# Designing a minibinder for a DUF2141 protein

Our target was a DUF2141 domain-containing protein from Oxalobacteraceae.

Target sequence: MKSLPTMALLGALLVSGAASAATLQVKIDGVASNKGKLRVAVCDQSSFLKKCAIGAMAPARTGSVTVEVPDVPAGDWAVMAYHDENDNQKMDRNEMGIPSEGYGFSHNASAKFGPPQFKQATVTVGASAVTVPVTLKY

Starting binder sequence: LIKYLAYKLMELESPEEEDELVELVVEYFEKGKISQEEFEYFAAFFIDDFGNEKAERLMRPYLQ

The predicted pose of the binder on its target:
């Protein structure tokens, strides 16, 4: 019978760095009602306007609501917010496919023909918390 | 026409849908239904933001 082996010292425990991440304080203004939820998407460049892995939500309140988005990795991100008034977890659209609920982007980015390009909405996230103002347009 | 096409950017659920929209935008441009400015608006998303390989091939030749 072998004696109890000493625990092998594996050098694999030297993974020291957590990736830099910060909390975004998304300050949503111009909320038109207290119905449903405010939903926030935080998107990298290639996922912008599409499905983003980072998001948050809060109950809607007329006027202004701040939604916290924890653990956003350091980098360049675009923020979109929308007012999901019927709480169906979707941005409702009219017959033309145009959003029919309140929405907006970081920097209040807008464009001539439709949604803004990523670079118009870019927020640089480092190690410190960042406040991101977004004004909804209905 | 342009707003209908532009807001499809917010409805993309798959790489296949993205490629289909690229093809549609190119078709409308070649038929003269959207302007150079409108075409370049789309190219900024597909090439610069999304890195779409079909757009690099089909749209880049019209960008100068």
């Amino acid at each position: 019978m072998k004696s109890l082996p000493t625990m092998a010292l594996l050098g694999a425990l030297l993974v020291s760095g957590a990736a830099s991440a910060a909390t975004l304080q998304v300050k949503i203004d111009g909320v038109a009602s207290n119905k449903g939820k405010l939903r926030v998407a935080v998107c990298d460049q290639s996922s912008f306007l599409k499905k983003c892995a980072i998001g948050a939500m809060a109950p809607a309140r007329t006027g202004s609501v701040t939604v916290e988005v924890p653990d956003v990795p350091a980098g360049d991100w675009a923020v979109m917010a929308y007012h999901d008034e019927n709480d169906n977890q979707k941005m409702d659209r009219n017959e033309m496919g145009i959003p029919s609920e309140g929405y907006g982007f970081s920097h209040n980015a807008s464009a001539k023909f439709g949604p803004p390009q990523f670079k118009q909405a870019t927020v640089t996230v480092g190690a410190s918390a960042v406040t991101v103002p977004v004004t909804l347009k209905y | 026409l342009i707003k209908y096409l532009a807001y499809k950017l917010m409805e993309l659920e798959s790489p296949e849908e993205e490629d289909e929209l690229v093809e549609l935008v190119v078709e409308y441009f070649e038929k003269g239904k959207i302007s150079q400015e409108e075409f370049e608006y789309f190219a900024a998303f597909f090439i610069d933001d999304f890195g779409n390989e079909k757009a690099e091939r089909l749209m880049r030749p019209y960008l100068q």

All structures and effects on binding were computed predictions, with no experiment to test them.

## 1. A6V and E37P

We began with A6V and E37P. The binder's Ala6 only grazed target Phe113, Gly114 and Pro115, while its Glu37 formed a salt bridge with target Lys112 and leaned on Phe113.

The mutant was inferior by the score, so the starting design remained our reference, the best so far. Val6 reached target Pro115, but Pro37 lost the salt bridge, and binder Tyr7 lost its hold on target Tyr103, Gly114 and Pro115. Either loss could have been responsible.

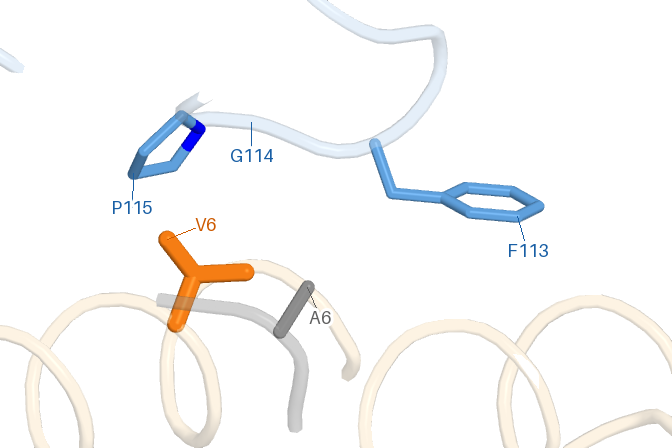
A6V, with the old side chain in gray, the new one in orange, and target Phe113, Gly114 and Pro115 in blue. The close-ups each come from a single predicted structure, whose polar contacts are dashed; the text counts only contacts that most of the models share.

## 2. Y4S and F50W

Next came Y4S and F50W. Binder Tyr4 rested on target Met96, and Phe50, in the binder's third helix, lay against target Ser46 and Lys50.

By the score this pair was superior, and it became the reference. Ser4 still touched Met96. Trp50 kept the old contacts, added target Leu49 and hydrogen-bonded to the backbone of target Phe48. A larger ring with an NH donor plausibly helped, though the two changes were never separated.

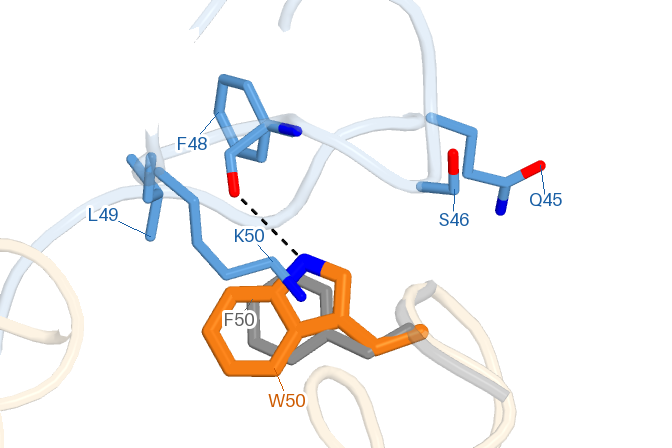
F50W beside target Ser46, Phe48, Leu49 and Lys50.

## 3. M10E and E18W

Here the changes were M10E and E18W. Binder Met10 nestled among target Leu49, Met91 and Pro115, with a backbone hydrogen bond to Arg93. Binder Glu18 paired with the charge of target Lys50.

The result was far inferior by the score. Glu10 gained a salt bridge to Arg93 but lost Met91 and the backbone bond, while Trp18 merely lay against Lys50. Putting a carboxylate among greasy side chains was probably costly, as was breaking the existing charge pair.

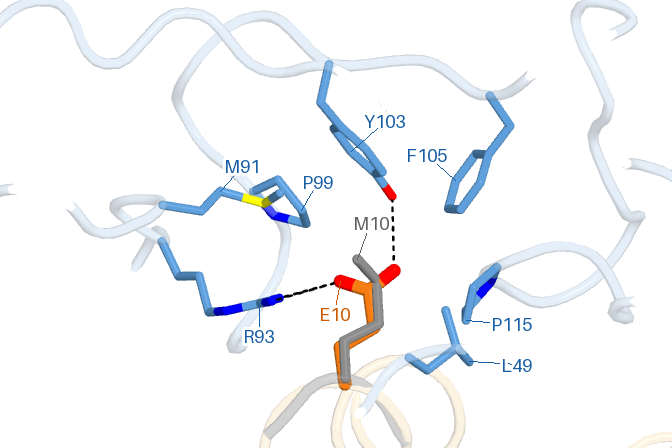
M10E among target Leu49, Met91, Arg93 and Pro115.

## 4. W50R

W50R came alone, replacing the binder ring that covered target Ser46, Leu49 and Lys50 and bonded to the Phe48 backbone.

This mutant proved far inferior by the score. Arg50 preserved the hydrogen bond, but lost the packing and brought a positive charge near Lys50. Binder Met10, Glu18 and Asp49 also lost polar links to the target. Apparently a donor alone could not stand in for an uncharged aromatic ring.

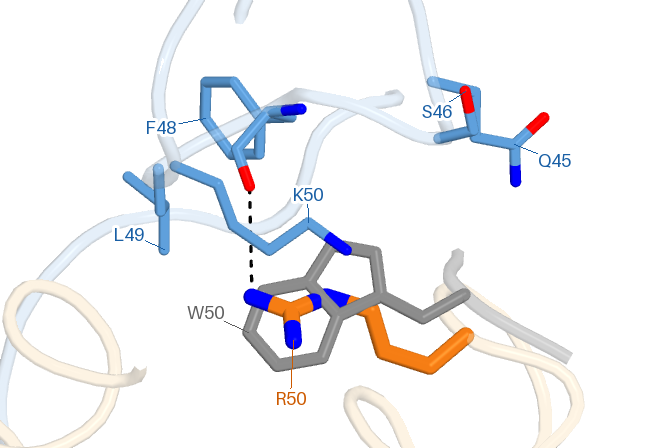
W50R near target Ser46, Phe48, Leu49 and Lys50.

## 5. M10Y and E11D

M10Y and E11D altered neighbors in the binder's first helix. Met10 contacted target Leu49, Met91, Arg93 and Pro115, and binder Glu11 made a salt bridge with that arginine.

Against the reference, the mutant was inferior by the score. Tyr10 reached further, to target Met80, Pro99 and Phe105, but lacked the backbone bond to Arg93. Asp11, a carbon shorter than glutamate, lost the salt bridge. The extra packing seemingly did not repay those losses.

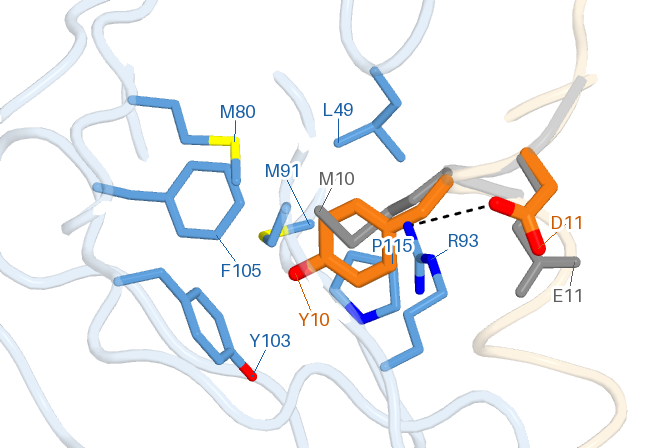
M10Y and E11D with target Leu49, Met80, Met91, Arg93 and Phe105.

## 6. S4Y and Y41V

S4Y returned tyrosine to the spot where serine touched target Met96. Its partner, Y41V, replaced a binder ring that lay over target Phe113 and Gly114 and hydrogen-bonded to the Pro115 backbone.

By the score, this combination was far inferior. Tyr4 scarcely met Met96, and Val41 held only Phe113. Binder Glu37 and Ala44 lost packing too. Valine's short reach and missing hydroxyl offered a likely explanation, although the reversion may have contributed.

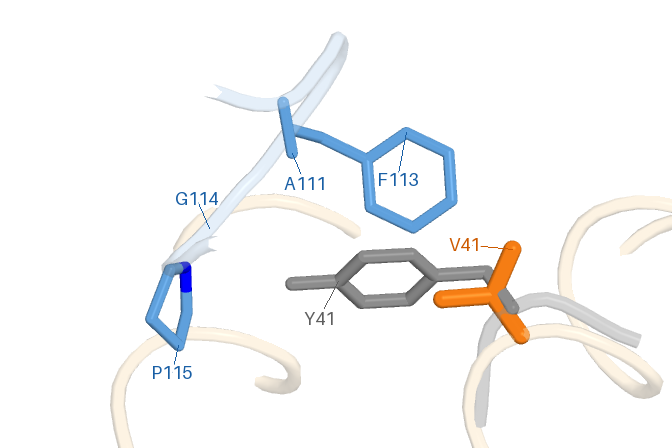
Y41V facing target Phe113, Gly114 and Pro115.

## 7. L1Q

L1Q took us to the binder's amino terminus, where Leu1 had no lasting contact with the target.

The mutant was far superior by the score and became the reference, now carrying L1Q, Y4S and F50W. Gln1 made no lasting contact either. Nearby, binder Ser4 gained a hydrogen bond to the backbone of target Met96, but the contacts did not really explain so large a gain.

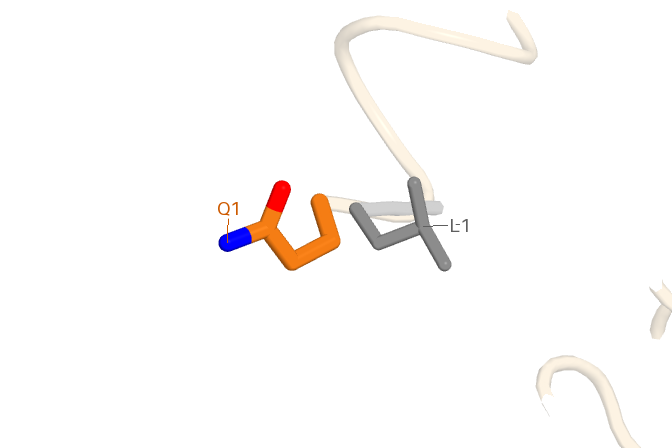
L1Q, with no target residue near enough to be drawn.

## 8. E11A and Y41W

With E11A and Y41W, we revisited two polar links: binder Glu11's salt bridge to target Arg93, and binder Tyr41's hydrogen bond to the target backbone at Pro115.

This mutant was inferior to the new reference by the score. Ala11 hardly reached Arg93. Trp41 spread across target Phe113, Gly114 and Pro115 without making the hydrogen bond. Aromatic coverage presumably could not make up for the missing polar interactions.

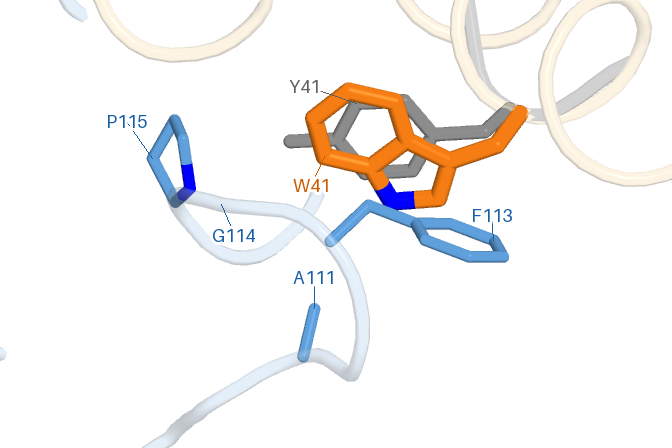
Y41W alongside target Phe113, Gly114 and Pro115.

## 9. W50R

W50R then appeared in the Gln1 background. Binder Trp50 still touched target Ser46, Leu49 and Lys50 and bonded to the Phe48 backbone.

Once again it was far inferior by the score. Arg50 kept the hydrogen bond and this time pressed against Lys50, but the like charges remained close, and binder Glu18 again lost its salt bridge to that lysine. The repeat strengthened the case for repulsion and lost ring packing.

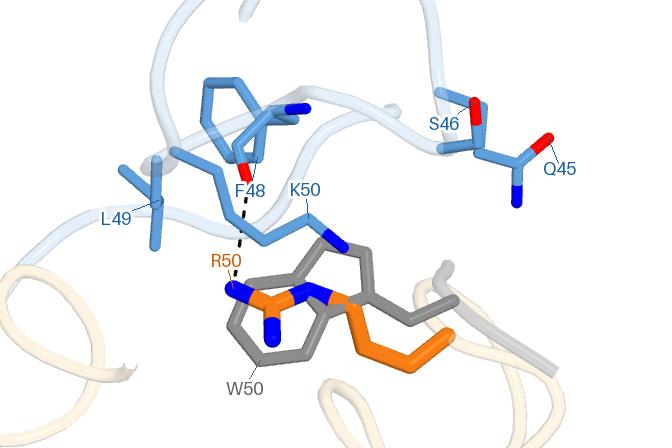
W50R with target Gln45, Phe48, Leu49 and Lys50.

## 10. Y7V and D49Q

Y7V arrived with D49Q. Binder Tyr7 sat among target Ile98, Pro99, Gly114 and Pro115 and hydrogen-bonded to Tyr103. Binder Asp49 bonded to target Gln45 and the Phe118 backbone.

The pair came out far inferior by the score. Gln49 still made hydrogen bonds with both partners, whereas Val7 touched only target Gly97, Ile98 and Pro99. Binder Ser4 and Trp50 also lost their bonds to the target backbone. Valine was probably too small to span the target loops as tyrosine had.

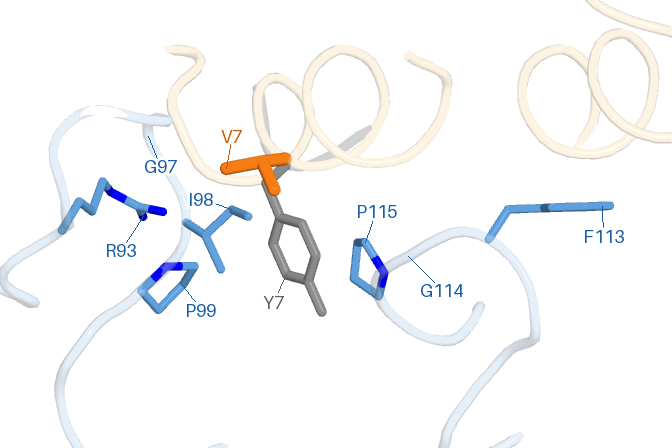
Y7V amid target Gly97, Ile98, Pro99, Gly114 and Pro115.

## 11. L9A and D49K

The next mutant combined L9A and D49K. Binder Leu9 leaned on target Pro115, while binder Asp49 held target Gln45 and Phe118 through hydrogen bonds.

It was far inferior by the score, and the binder could not be placed reliably on the target, so we had no new contacts to interpret. Trimming a hydrophobic side chain and reversing a charge were both plausible causes.

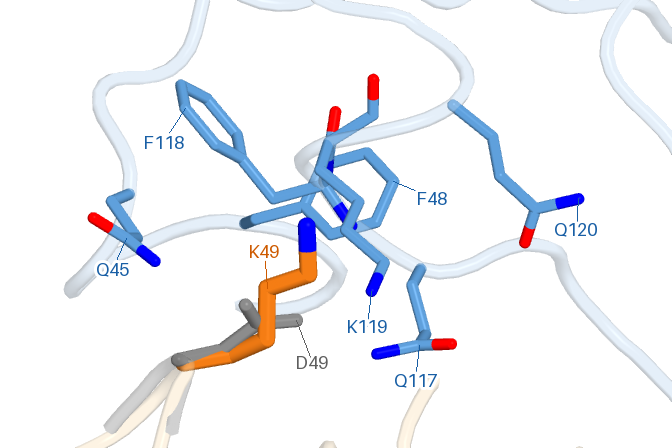
D49K laid onto the reference pose, near target Gln45, Gln117, Phe118 and Lys119.

## 12. S4F and Y7W

S4F and Y7W enlarged two side chains in the binder's first helix. Ser4 bonded to the backbone of target Met96, and Tyr7 bridged target Pro99 and Pro115 while bonding to Tyr103.

By the score, the mutant was inferior. Trp7 retained the packing and touched Tyr103, but without a hydrogen bond, and Phe4 only brushed Met96. Binder Met10 also lost its backbone bond to target Arg93. Bulk seemed a poor substitute for these polar contacts.

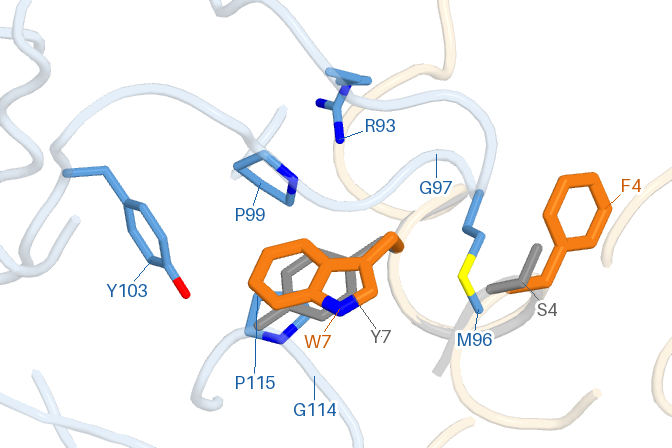
Y7W and S4F with target Met96, Pro99, Tyr103 and Pro115.

## 13. Y7M and E37Y

Then we had Y7M and E37Y. Binder Tyr7 lay between the target loops, bonded to target Tyr103, and binder Glu37 engaged target Lys112 and Phe113.

These changes left the design inferior by the score. Met7 kept target Ile98, Pro99 and Gly114 but missed Tyr103 and Pro115. Tyr37 lay on Phe113 with no salt bridge. Binder Lys3 and Ala6 also settled against Phe113, apparently without offsetting the losses.

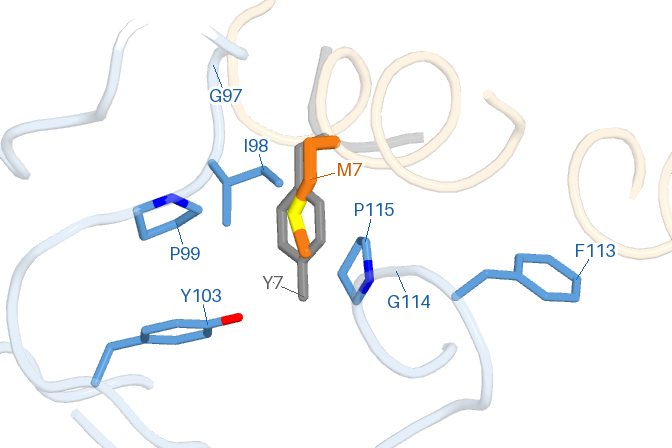
Y7M near target Ile98, Pro99, Tyr103 and Gly114.

## 14. A6D

A6D put a charge where the binder's Ala6 had only skimmed target Phe113, Gly114 and Pro115.

Mutant and reference were about level by the score, and the change was not carried forward. Asp6 touched Phe113, and binder Gln1 took over from Ile2 against that residue, also bonding to its backbone. Meanwhile binder Ser4 lost its bond to target Met96. The gains and losses may simply have canceled.

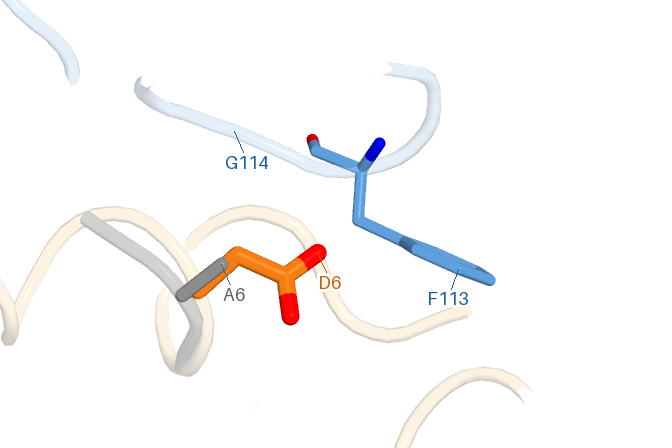
A6D next to target Phe113 and Gly114.

## 15. A6Y and L9D

A6Y and L9D both faced the target loop around Pro115, which binder Ala6 approached lightly and binder Leu9 rested against.

The outcome was far inferior by the score, with no trustworthy model of the complex. Tyrosine might have crowded the loop, or aspartate might have been ill suited to a nonpolar contact, but we could not tell.

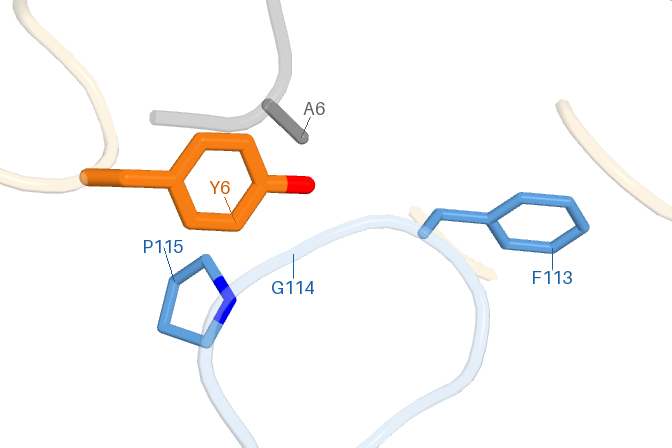
A6Y laid onto the reference pose, beside target Phe113, Gly114 and Pro115.

## 16. M10L and E37D

M10L and E37D each stayed within a chemical class. Binder Met10 contacted target Leu49, Met91, Arg93 and Pro115, and binder Glu37 reached target Lys112 and Phe113.

This mutant was inferior by the score. Leu10 kept the backbone bond to Arg93 but traded Met91 for target Pro99, and binder Leu9 slipped off Pro115. Asp37 lost the salt bridge and most of its contact with Phe113. Length and shape likely mattered even with the chemistry preserved.

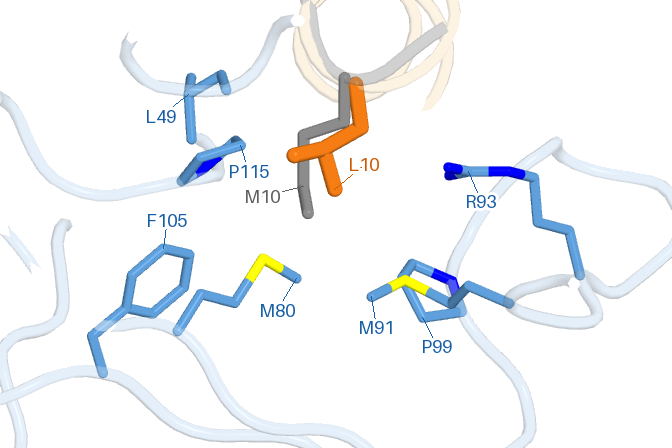
M10L among target Leu49, Met91, Arg93, Pro99 and Pro115.

## 17. Y7I and E38W

Y7I was paired with E38W. Binder Tyr7 contacted target Ile98, Pro99, Tyr103, Gly114 and Pro115, while binder Glu38 lay against target Phe113.

By the score, the mutant was far inferior. Ile7 retained only Ile98, and Trp38 found no partner beyond Phe113. Binder Ile2 lost its packing, and Ser4 its hydrogen bond. As with valine, a beta-branched residue at position 7 probably lacked the reach, though Trp38 may have shared the blame.

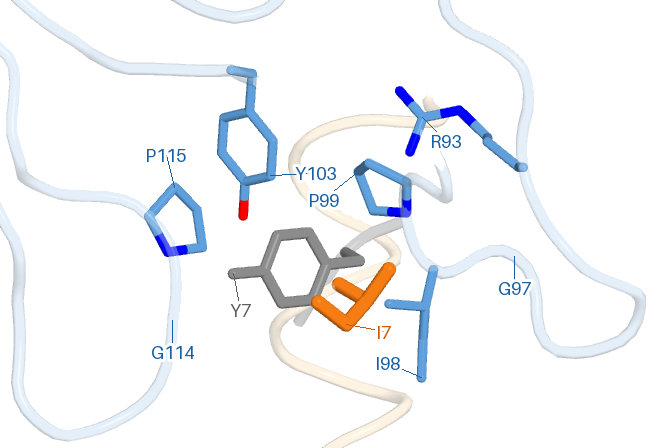
Y7I with target Ile98, Pro99, Tyr103 and Pro115.

## What the predictions favored

The best design overall was mutant 7, carrying L1Q, Y4S and F50W. It was far superior to the start by the score, and its interface was modeled with confidence.

Final binder sequence: QIKSLAYKLMELESPEEEDELVELVVEYFEKGKISQEEFEYFAAFFIDDWGNEKAERLMRPYLQ

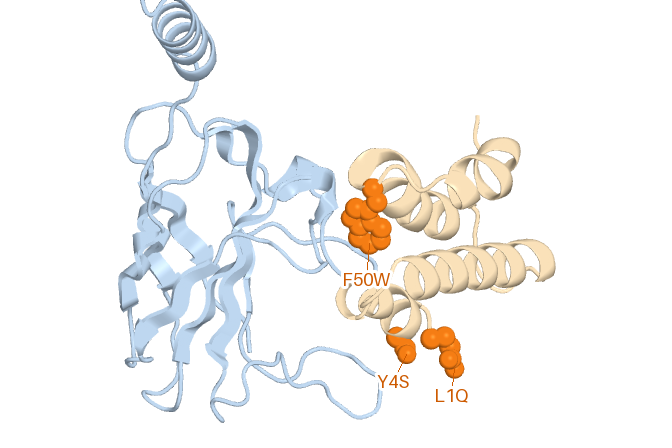
The whole final complex, with the target in pale blue, the binder in pale orange, and side chains that differ from the start as orange spheres.

So what did this target want? The predictions favored large, uncharged side chains from the binder's first and third helices, often paired with a hydrogen bond. Tyr7 spanned the target loops and reached target Tyr103, while Tyr41 and Trp50 bonded to the target backbone at Pro115 and Phe48. The binder's flexible Met10 fitted among target Leu49, Met91 and Pro115, with binder Leu9 alongside.

Around that core, they favored acidic binder residues: Glu11, Glu18 and Glu37 opposite target Arg93, Lys50 and Lys112, and Asp49 by target Gln45 and Phe118. Glutamine was preferred to leucine at binder position 1, for unclear reasons, and serine sufficed at position 4.

Most changes came in pairs, so the clearest thing to avoid for predicted binding was arginine at binder position 50, beside target Lys50. More tentatively, the predictions argued against short, branched residues at binder positions 7 and 41, acids at 9 and 10, lysine at 49, and shortening or removing the glutamates that reached the target's positive charges.